Changes to a nanobody against a Roseivirga GIY-YIG domain-containing protein

A tyrosine on a β-strand, near a proline-bearing loop and a highly charged helix, marks this site on the Roseivirga GIY-YIG domain-containing protein. All structures and binding effects here were computed, not measured, and may be mistaken.

Target: MHCVYILYSPSVNRYYVGETAFVSGRLEQHNTGFYKNASTKSASDWELFLEIECIDRSQALKVERFIKQQKSRKFIERLRSEPKIIEDILLRFS

Starting nanobody: QVQLQESGGGLVQAGGSLRLSCAASERTDSLFAMGWFRQAPGREREFLAQIRWLFGFIYYAESVKDRTTISRDNAKNTVYLEMNNLNADDTGIYFCAASDDDDDDDDEETWYWGQGTQVTVSS

Predicted complex (target, then binder):
């Protein structure tokens, strides 16, 4: 099972979008204090903004790319506030 | 480009509170976020709080979240910062900051800054 995750840093006002293979969303919720993405070195206040469960790596990569291609912080905010958009994206890349 | 005007700084007694305001220019229909930073002499600018335009998400720096409140008046394009239980470490220049909703933001995490307002905490 793969997830697309989105981090946000309020101090640098930046979203980071990535994907992960290792843990389901439930296991991530259980272990909220640890993130493998040390590549986010531009700030020290990164927080998990959103996590999207995908069926496999292929779907996760397509979803990740689609979100990045929008180049819109407002779009990313809508994903958290309007879960129906996430459902539509997952169907599009199913 | 957005222009920012801070007010409410000055001398405050230890244990007291501050209330700052920041009005944004008439071009606020493109605002993504407004917030507050501060800078003590010889130190880097420190994030305090921000509020988002679209869904109103609010973020605080962990060091001040227990005693800080950010709010806004959408009709006046104004944000406010309240901070309680002030001490000498809170002395510094407080900057209002704004961010535009620009689709070119991939290369910039740019905040636009006000001129800053001095807050001095005395005992």
């Amino acid at each position: 099972m793969h997830c697309v995750y989105i981090l946000y840093s309020p101090s640098v006002n930046r979203y980071y979008v990535g994907e992960t293979a290792f843990v389901s969303g439930r296991l991530e919720q259980h272990n909220t204090g640890f993130y493998k993405n040390a590549s986010t070195k531009s700030a020290s206040d990164w927080e998990l903004f959103l996590e999207i469960e995908c069926i496999d790596r292929s779907q996760a990569l397509k979803v990740e790319r689609f979100i990045k291609q929008q180049k819109s912080r407002k779009f990313i905010e809508r994903l958290r506030s309007e879960p129906k958009i996430i459902e539509d994206i997952l169907l599009r890349f199913s | 480009q957005v222009q920012l005007q801070e007010s409410g700084g000055g001398l405050v007694q230890a244990g007291g509170s501050l209330r700052l305001s920041c009005a944004a220019s008439e071009r606020t229909d493109s605002l993504f976020a407004m917030g507050w930073f501060r800078q003590a002499p010889g130190r880097e600018r420190e994030f305090l709080a921000q509020i988002r335009w679209l869904f109103g998400f609010i973020y605080y720096a962990e060091s001040v979240k227990d005693r800080t409140t950010i709010s806004r008046d959408n009709a006046k394009n104004t944000v406010y910062l309240e901070m309680n239980n002030l001490n000498a470490d809170d002395t510094g220049i407080y900057f209002c900051a704004a961010s535009d909703d620009d689709d070119d933001d991939d290369d910039e995490e740019t905040w636009y800054w006000g001129q800053g307002t001095q807050v001095t905490v005395s005992s």

Numbering is sequential along each chain, not by an antibody scheme. Each variant was made from, and compared with, the best design so far, the incumbent. Changes were always to the binder.

1. Gln50 to Trp and Arg52 to Met, both in CDR2, were predicted to be deleterious. Both original residues had hydrogen-bonded to target Tyr8, and the arginine had formed a salt bridge with target Glu77. No reliable pose emerged, perhaps because these largely nonpolar replacements could not sustain that network.

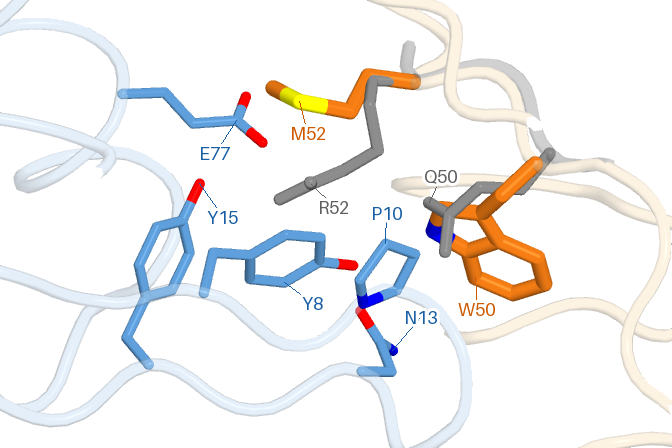
Arg52 to Met and Gln50 to Trp, overlaid on the earlier pose near target Tyr8 and Glu77, with old side chains gray, new ones orange and target residues blue. Each close-up shows one of several predicted models, with close polar atoms joined by dashes; the description keeps to bonds found in a majority of the models.

2. With Arg52 to Ser, Leu54 to Tyr, Phe57 to Trp and Tyr59 to Leu, all in CDR2, computed binding went down. Phe57 had rested against target Phe49, Glu77 and Arg80, and Tyr59 against target Tyr8 and Pro10. The new pose was uncertain, though serine seemed too short to replace the arginine's bonds.

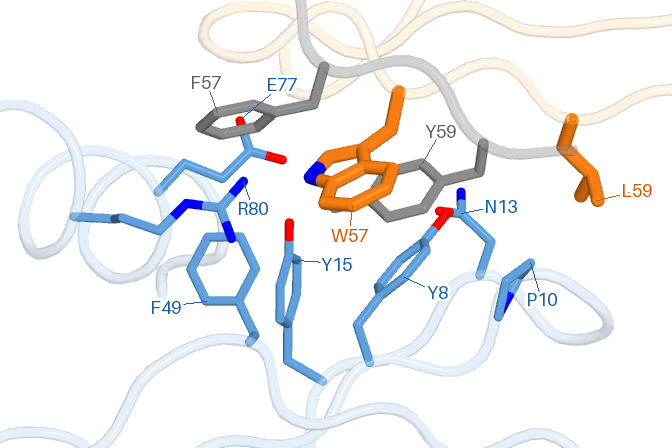
Phe57 to Trp and Tyr59 to Leu near target Tyr8, Pro10, Phe49 and Arg80.

3. Phe57 to Arg with Glu109 to Asn in CDR3 was inferior by the score. The glutamate had touched target Val12 and Arg14. No dependable pose was found, but trading a ring for a positive charge beside target Arg80 may have been costly.

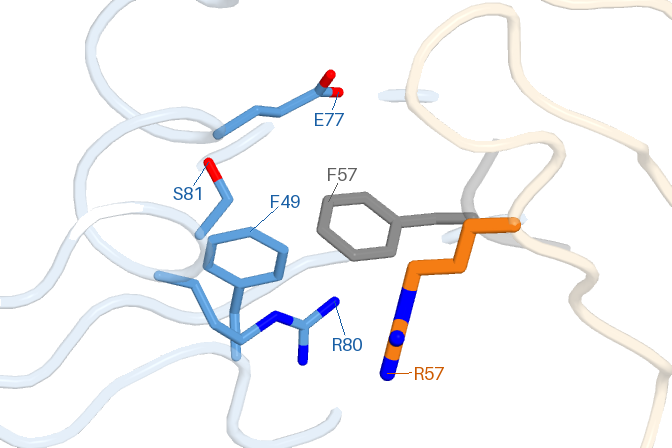
Phe57 to Arg near target Phe49, Glu77 and Arg80.

4. Arg52 to Pro and Trp111 to Phe lowered computed binding and left the pose unresolved. Trp111, in CDR3, had hydrogen-bonded to the backbone of target Ser11. Neither replacement had a side-chain donor, a possible reason for the decline.

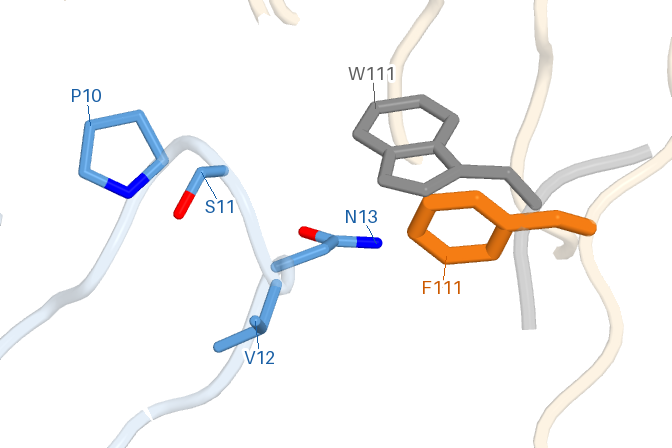
Trp111 to Phe, overlaid on the earlier pose near target Ser11 and Asn13.

5. Phe57 to Trp with Asp101 to Asn was far superior by the score and became the incumbent. The larger ring kept target Phe49, Glu77 and Arg80 as neighbours, perhaps covering them more fully. In CDR3, position 101 exchanged a salt bridge with target Lys74 for a backbone hydrogen bond to target Arg73. Binder Asp102 gained a bond to target Ser72, and binder Arg52 switched from target Tyr15 to Asn13. Neither change could be credited alone.

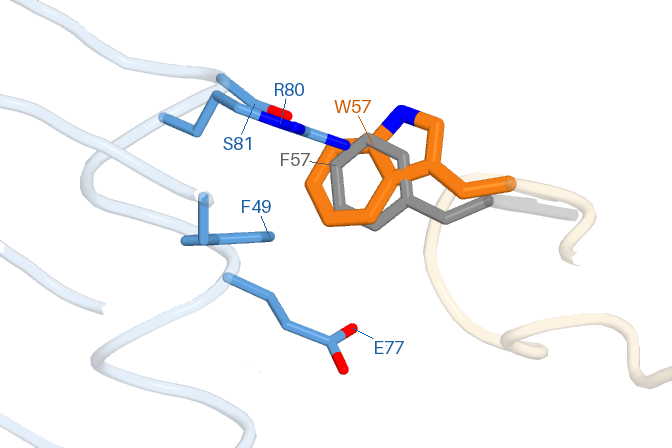
Phe57 to Trp near target Phe49, Glu77, Arg80 and Ser81.

6. Computed binding fell sharply with Gln50 to Leu and, in CDR3, Ser99 to Ile. The glutamine had hydrogen-bonded to target Tyr8 and the Pro10 backbone, and the serine to target Asn13. No trustworthy pose remained, and hydrocarbon side chains could have made none of those bonds.

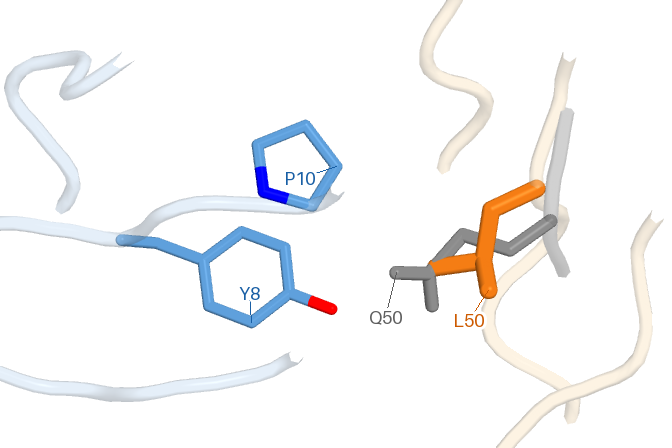
Gln50 to Leu near target Tyr8 and Pro10.

7. Phe32 to Tyr in CDR1, with Arg52 to Ile, was predicted to be strongly deleterious. Phe32 had leaned against target Lys74. With the pose undetermined, losing the arginine's links to target Tyr8, Asn13 and Glu77 seemed a likelier cause than the added hydroxyl.

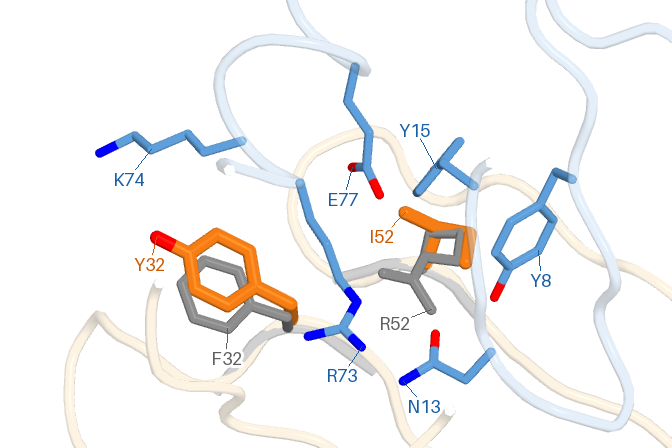
Arg52 to Ile and Phe32 to Tyr, overlaid on the earlier pose near target Tyr8, Lys74 and Glu77.

8. Phe32 to Asp and Tyr59 to Met proved far inferior by the score. The original rings had covered target Lys74 and target Tyr8, Pro10 and Glu47, respectively. The variant could not be placed reliably, possibly because both broad contact surfaces were gone.

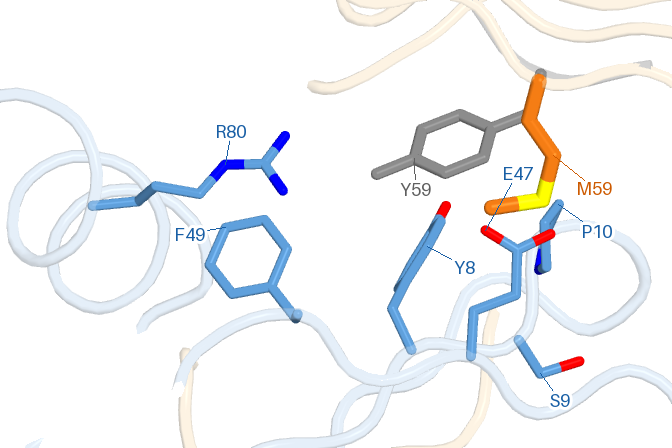
Tyr59 to Met, overlaid on the earlier pose near target Tyr8, Pro10 and Glu47.

9. With Asp103 to Asn and Asp104 to Ser in CDR3, computed binding went up, and both were carried forward. Position 103 kept its backbone bond to target Arg73. Asp104 had engaged target Tyr15 and formed a salt bridge with Arg73, whereas serine lay against target Lys71 and Ser72, hydrogen-bonding to their backbones. That close fit may have outweighed the lost charge pair.

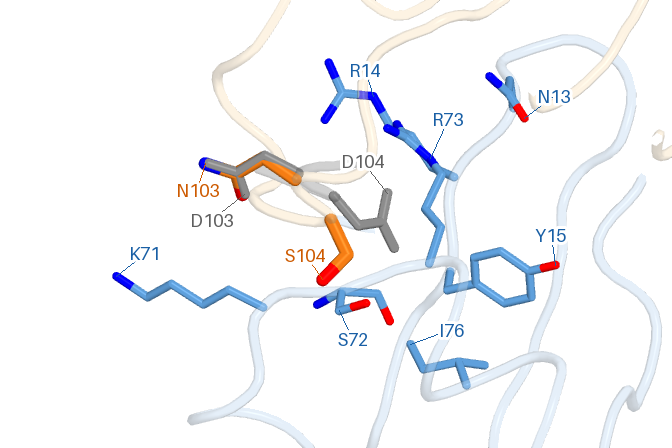
Asp104 to Ser and Asp103 to Asn near target Tyr15, Lys71, Ser72 and Arg73.

10. Tyr59 to Lys, Asp107 to Asn, Glu108 to Asp and Thr110 to Ile were together predicted to be highly deleterious. The two CDR3 acids had only grazed target Arg14, while Thr110 had hydrogen-bonded to target Val12 and Asn13. No credible pose emerged, but losing the tyrosine ring or threonine hydroxyl seemed the likelier cost.

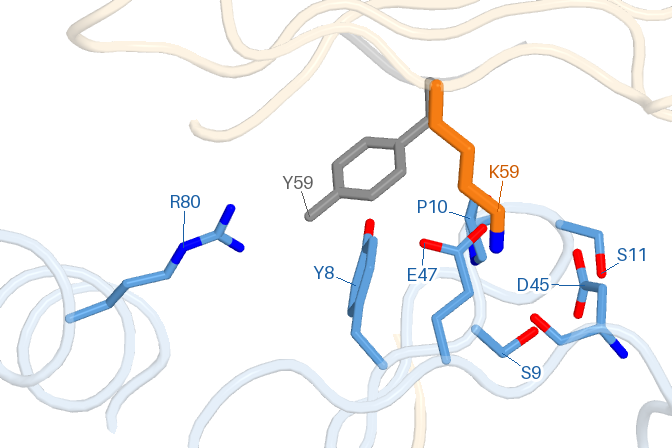
Tyr59 to Lys, overlaid on the earlier pose near target Tyr8, Pro10 and Glu47.

11. Phe32 to Tyr, Leu54 to Phe, Phe55 to Pro and Ser104 to Asp sent computed binding far down, with no settled pose. Phe55, in CDR2, had lain across target Glu77, Arg78 and Ser81, and proline may have shrunk that contact or distorted the loop. Asp104 had been tolerated earlier, so it was unlikely to explain everything.

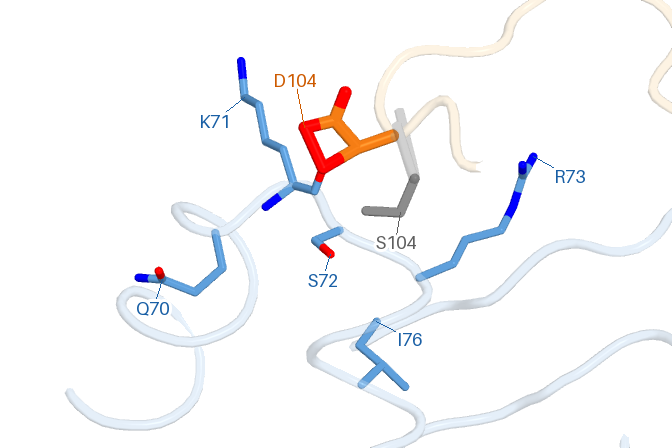
Ser104 to Asp near target Lys71, Ser72 and Arg73.

12. Phe55 to Ala, Ser99 to Thr, Ser104 to Pro and Glu108 to Asp made a variant far inferior by the score. Ala55 merely brushed target Ser81, Thr99 lost the bond to target Asn13, and Asp108 made no lasting contact. Pro104 touched target Lys71, Ser72, Arg73 and Ile76 without serine's hydrogen bonds. Its wider contact apparently could not offset these losses.

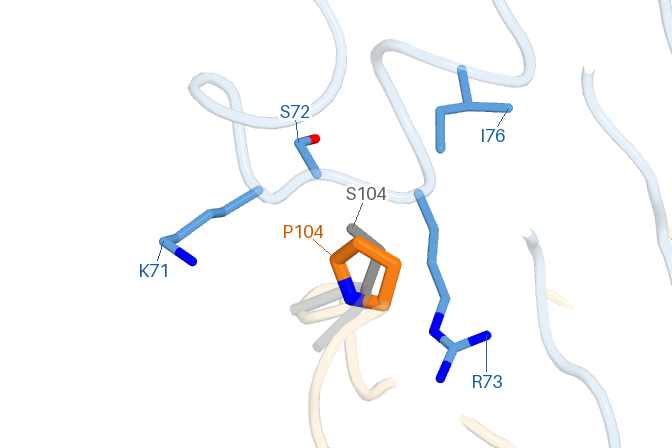
Ser104 to Pro near target Lys71, Ser72, Arg73 and Ile76.

13. Phe32 to Leu, Phe55 to Tyr, Asn103 to Asp and Glu109 to Ala were predicted to be beneficial, giving a new incumbent. Leu32 reached target Arg73 as well as Lys74. Tyr55 kept the ring's contacts, its hydroxyl perhaps suiting the polar helix face. Position 103 retained its backbone bond, and position 109 had no stable contact before or after. Binder Asp102 and Asp107 gained contact with target Lys74 and Arg14, respectively, but no single cause stood out.

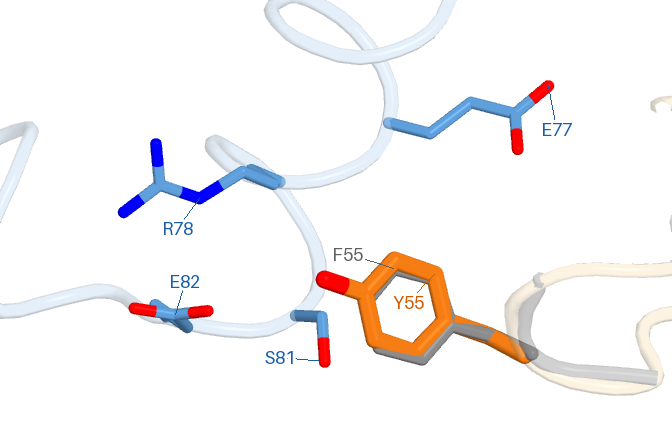
Phe55 to Tyr near target Glu77, Arg78 and Ser81.

14. Computed binding dropped steeply with Arg52 to Leu and Asp107 to Trp. Leucine still touched target Tyr8 but lost the hydrogen bonds and the Glu77 salt bridge. Position 107 left target Arg14 for Tyr15, Val17, Lys68, Lys71 and Ile76, while binder Gln50, Asn101 and Asp102 lost hydrogen bonds. The new patch apparently did not repay the disrupted polar network.

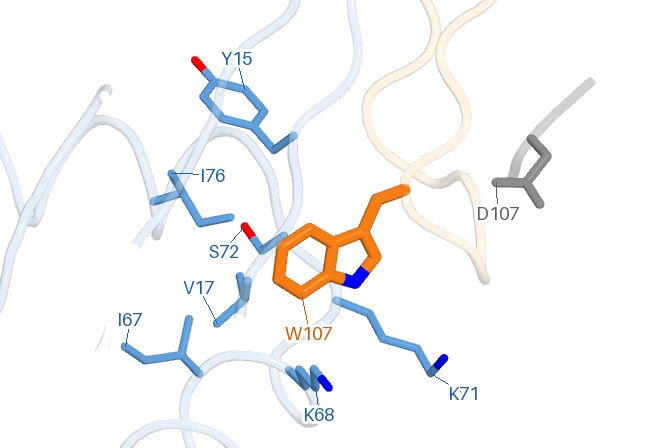
Asp107 to Trp near target Tyr15, Val17, Lys71 and Ile76, with the old binder overlaid on the new pose.

15. Tyr59 to Arg with Asp102 to Ser was far inferior by the score. Arg59 formed a salt bridge with target Glu47, but left Pro10 and came near the like-charged target Arg80. Asp102 had hydrogen-bonded to target Ser72 and the backbones of Arg73 and Lys74, whereas serine made no persistent contact. Either loss could have contributed.

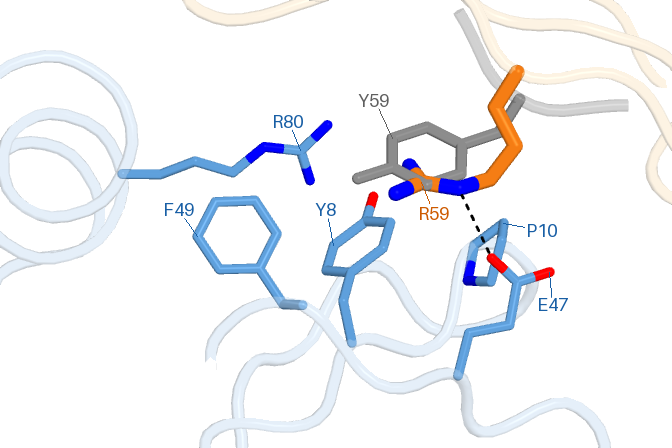
Tyr59 to Arg near target Pro10, Glu47 and Arg80.

16. Arg52 to Lys and Trp57 to Arg were predicted to be severely deleterious, and the pose was unreliable. Lysine kept the charge but lacked the branched group that had linked target Tyr8, Asn13 and Glu77. Position 57 again lost its ring beside target Phe49 and Arg80, so charge alone could not be judged.

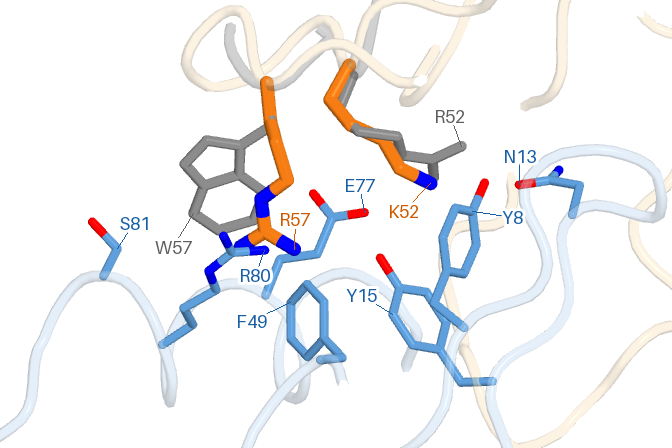
Trp57 to Arg and Arg52 to Lys, overlaid on the earlier pose near target Tyr8, Phe49, Glu77 and Arg80.

17. With Arg52 to Thr and Ser104 to Ile, computed binding went far down. No convincing pose was obtained. Threonine probably could not span target Tyr8 and Glu77, and isoleucine lacked serine's hydroxyl for the target Ser72 backbone.

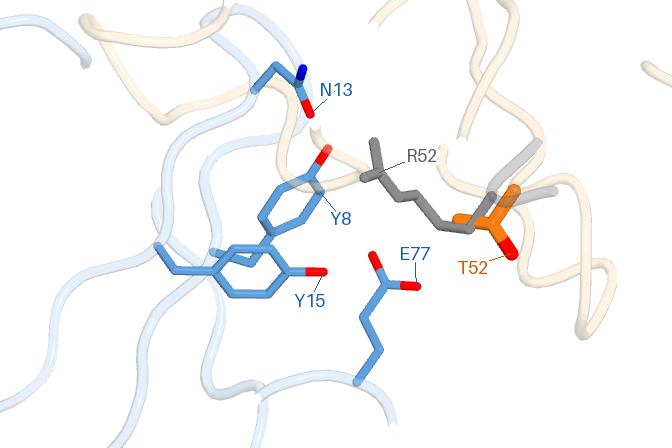
Arg52 to Thr, overlaid on the earlier pose near target Tyr8, Asn13 and Glu77.

18. Tyr59 to Phe with Asp102 to Tyr was inferior by the score. Phenylalanine preserved the contacts with target Tyr8, Pro10 and Glu47. Tyr102 held no steady contact, and binder Asn101 and Ser104 lost backbone bonds to target Arg73 and Lys71. This suggested that Asp102 helped anchor CDR3.

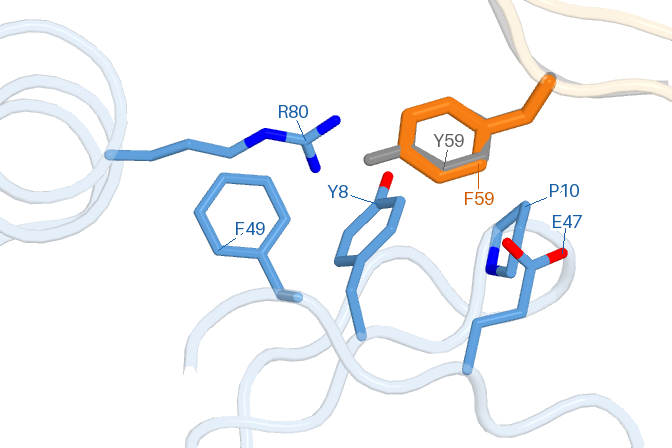
Tyr59 to Phe near target Tyr8, Pro10 and Glu47.

19. Trp57 to Lys, Tyr59 to Val, Asn101 to Tyr and Asp105 to Lys greatly reduced computed binding and left the pose in doubt. Two CDR2 rings were lost, and Asp105, which had formed a salt bridge with target Lys71, became a potentially repelling charge. Their separate effects were unknown.

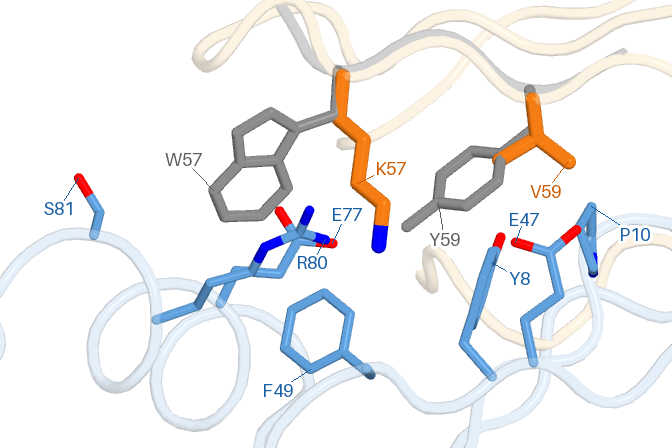
Tyr59 to Val and Trp57 to Lys, overlaid on the earlier pose near target Tyr8, Pro10, Phe49 and Arg80.

The best design was variant 13, far superior to the start by the score and with a confidently predicted interface. It carried Phe32 to Leu, Phe55 to Tyr, Phe57 to Trp, Asp101 to Asn, Asp104 to Ser and Glu109 to Ala.

Final nanobody: QVQLQESGGGLVQAGGSLRLSCAASERTDSLLAMGWFRQAPGREREFLAQIRWLYGWIYYAESVKDRTTISRDNAKNTVYLEMNNLNADDTGIYFCAASDNDDSDDDEATWYWGQGTQVTVSS

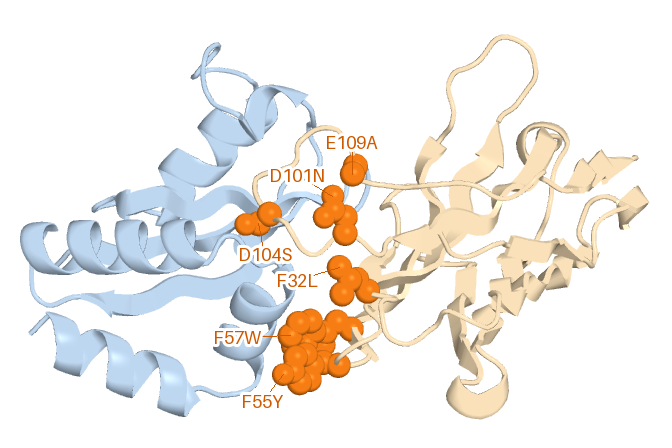
The final complex, with the target pale blue, the binder pale orange and side chains differing from the start as orange spheres.

Changes always came in groups, so these preferences were inferred. The predictions favored a polar core, with binder Gln50 and Arg52 bonding to target Tyr8 and the arginine also reaching Asn13 and Glu77. Around it they favored aromatic rings at binder 55 against the helix, 57 by target Phe49 and Arg80, and 59 over target Tyr8 and Pro10, with leucine at 32 against Arg73 and Lys74.

In CDR3 they favored compact polar residues, Asn101, Asp102 and Ser104, along target Lys71 to Lys74, with acidic Asp105 facing Lys71. Binder Ser99, Thr110 and Trp111 supplied hydrogen bonds around target Ser11 and Asn13. The predictions argued against replacing Arg52 or Asp102, removing the CDR2 rings, placing positive charge near target Arg80, or trading established hydrogen bonds for hydrophobic bulk.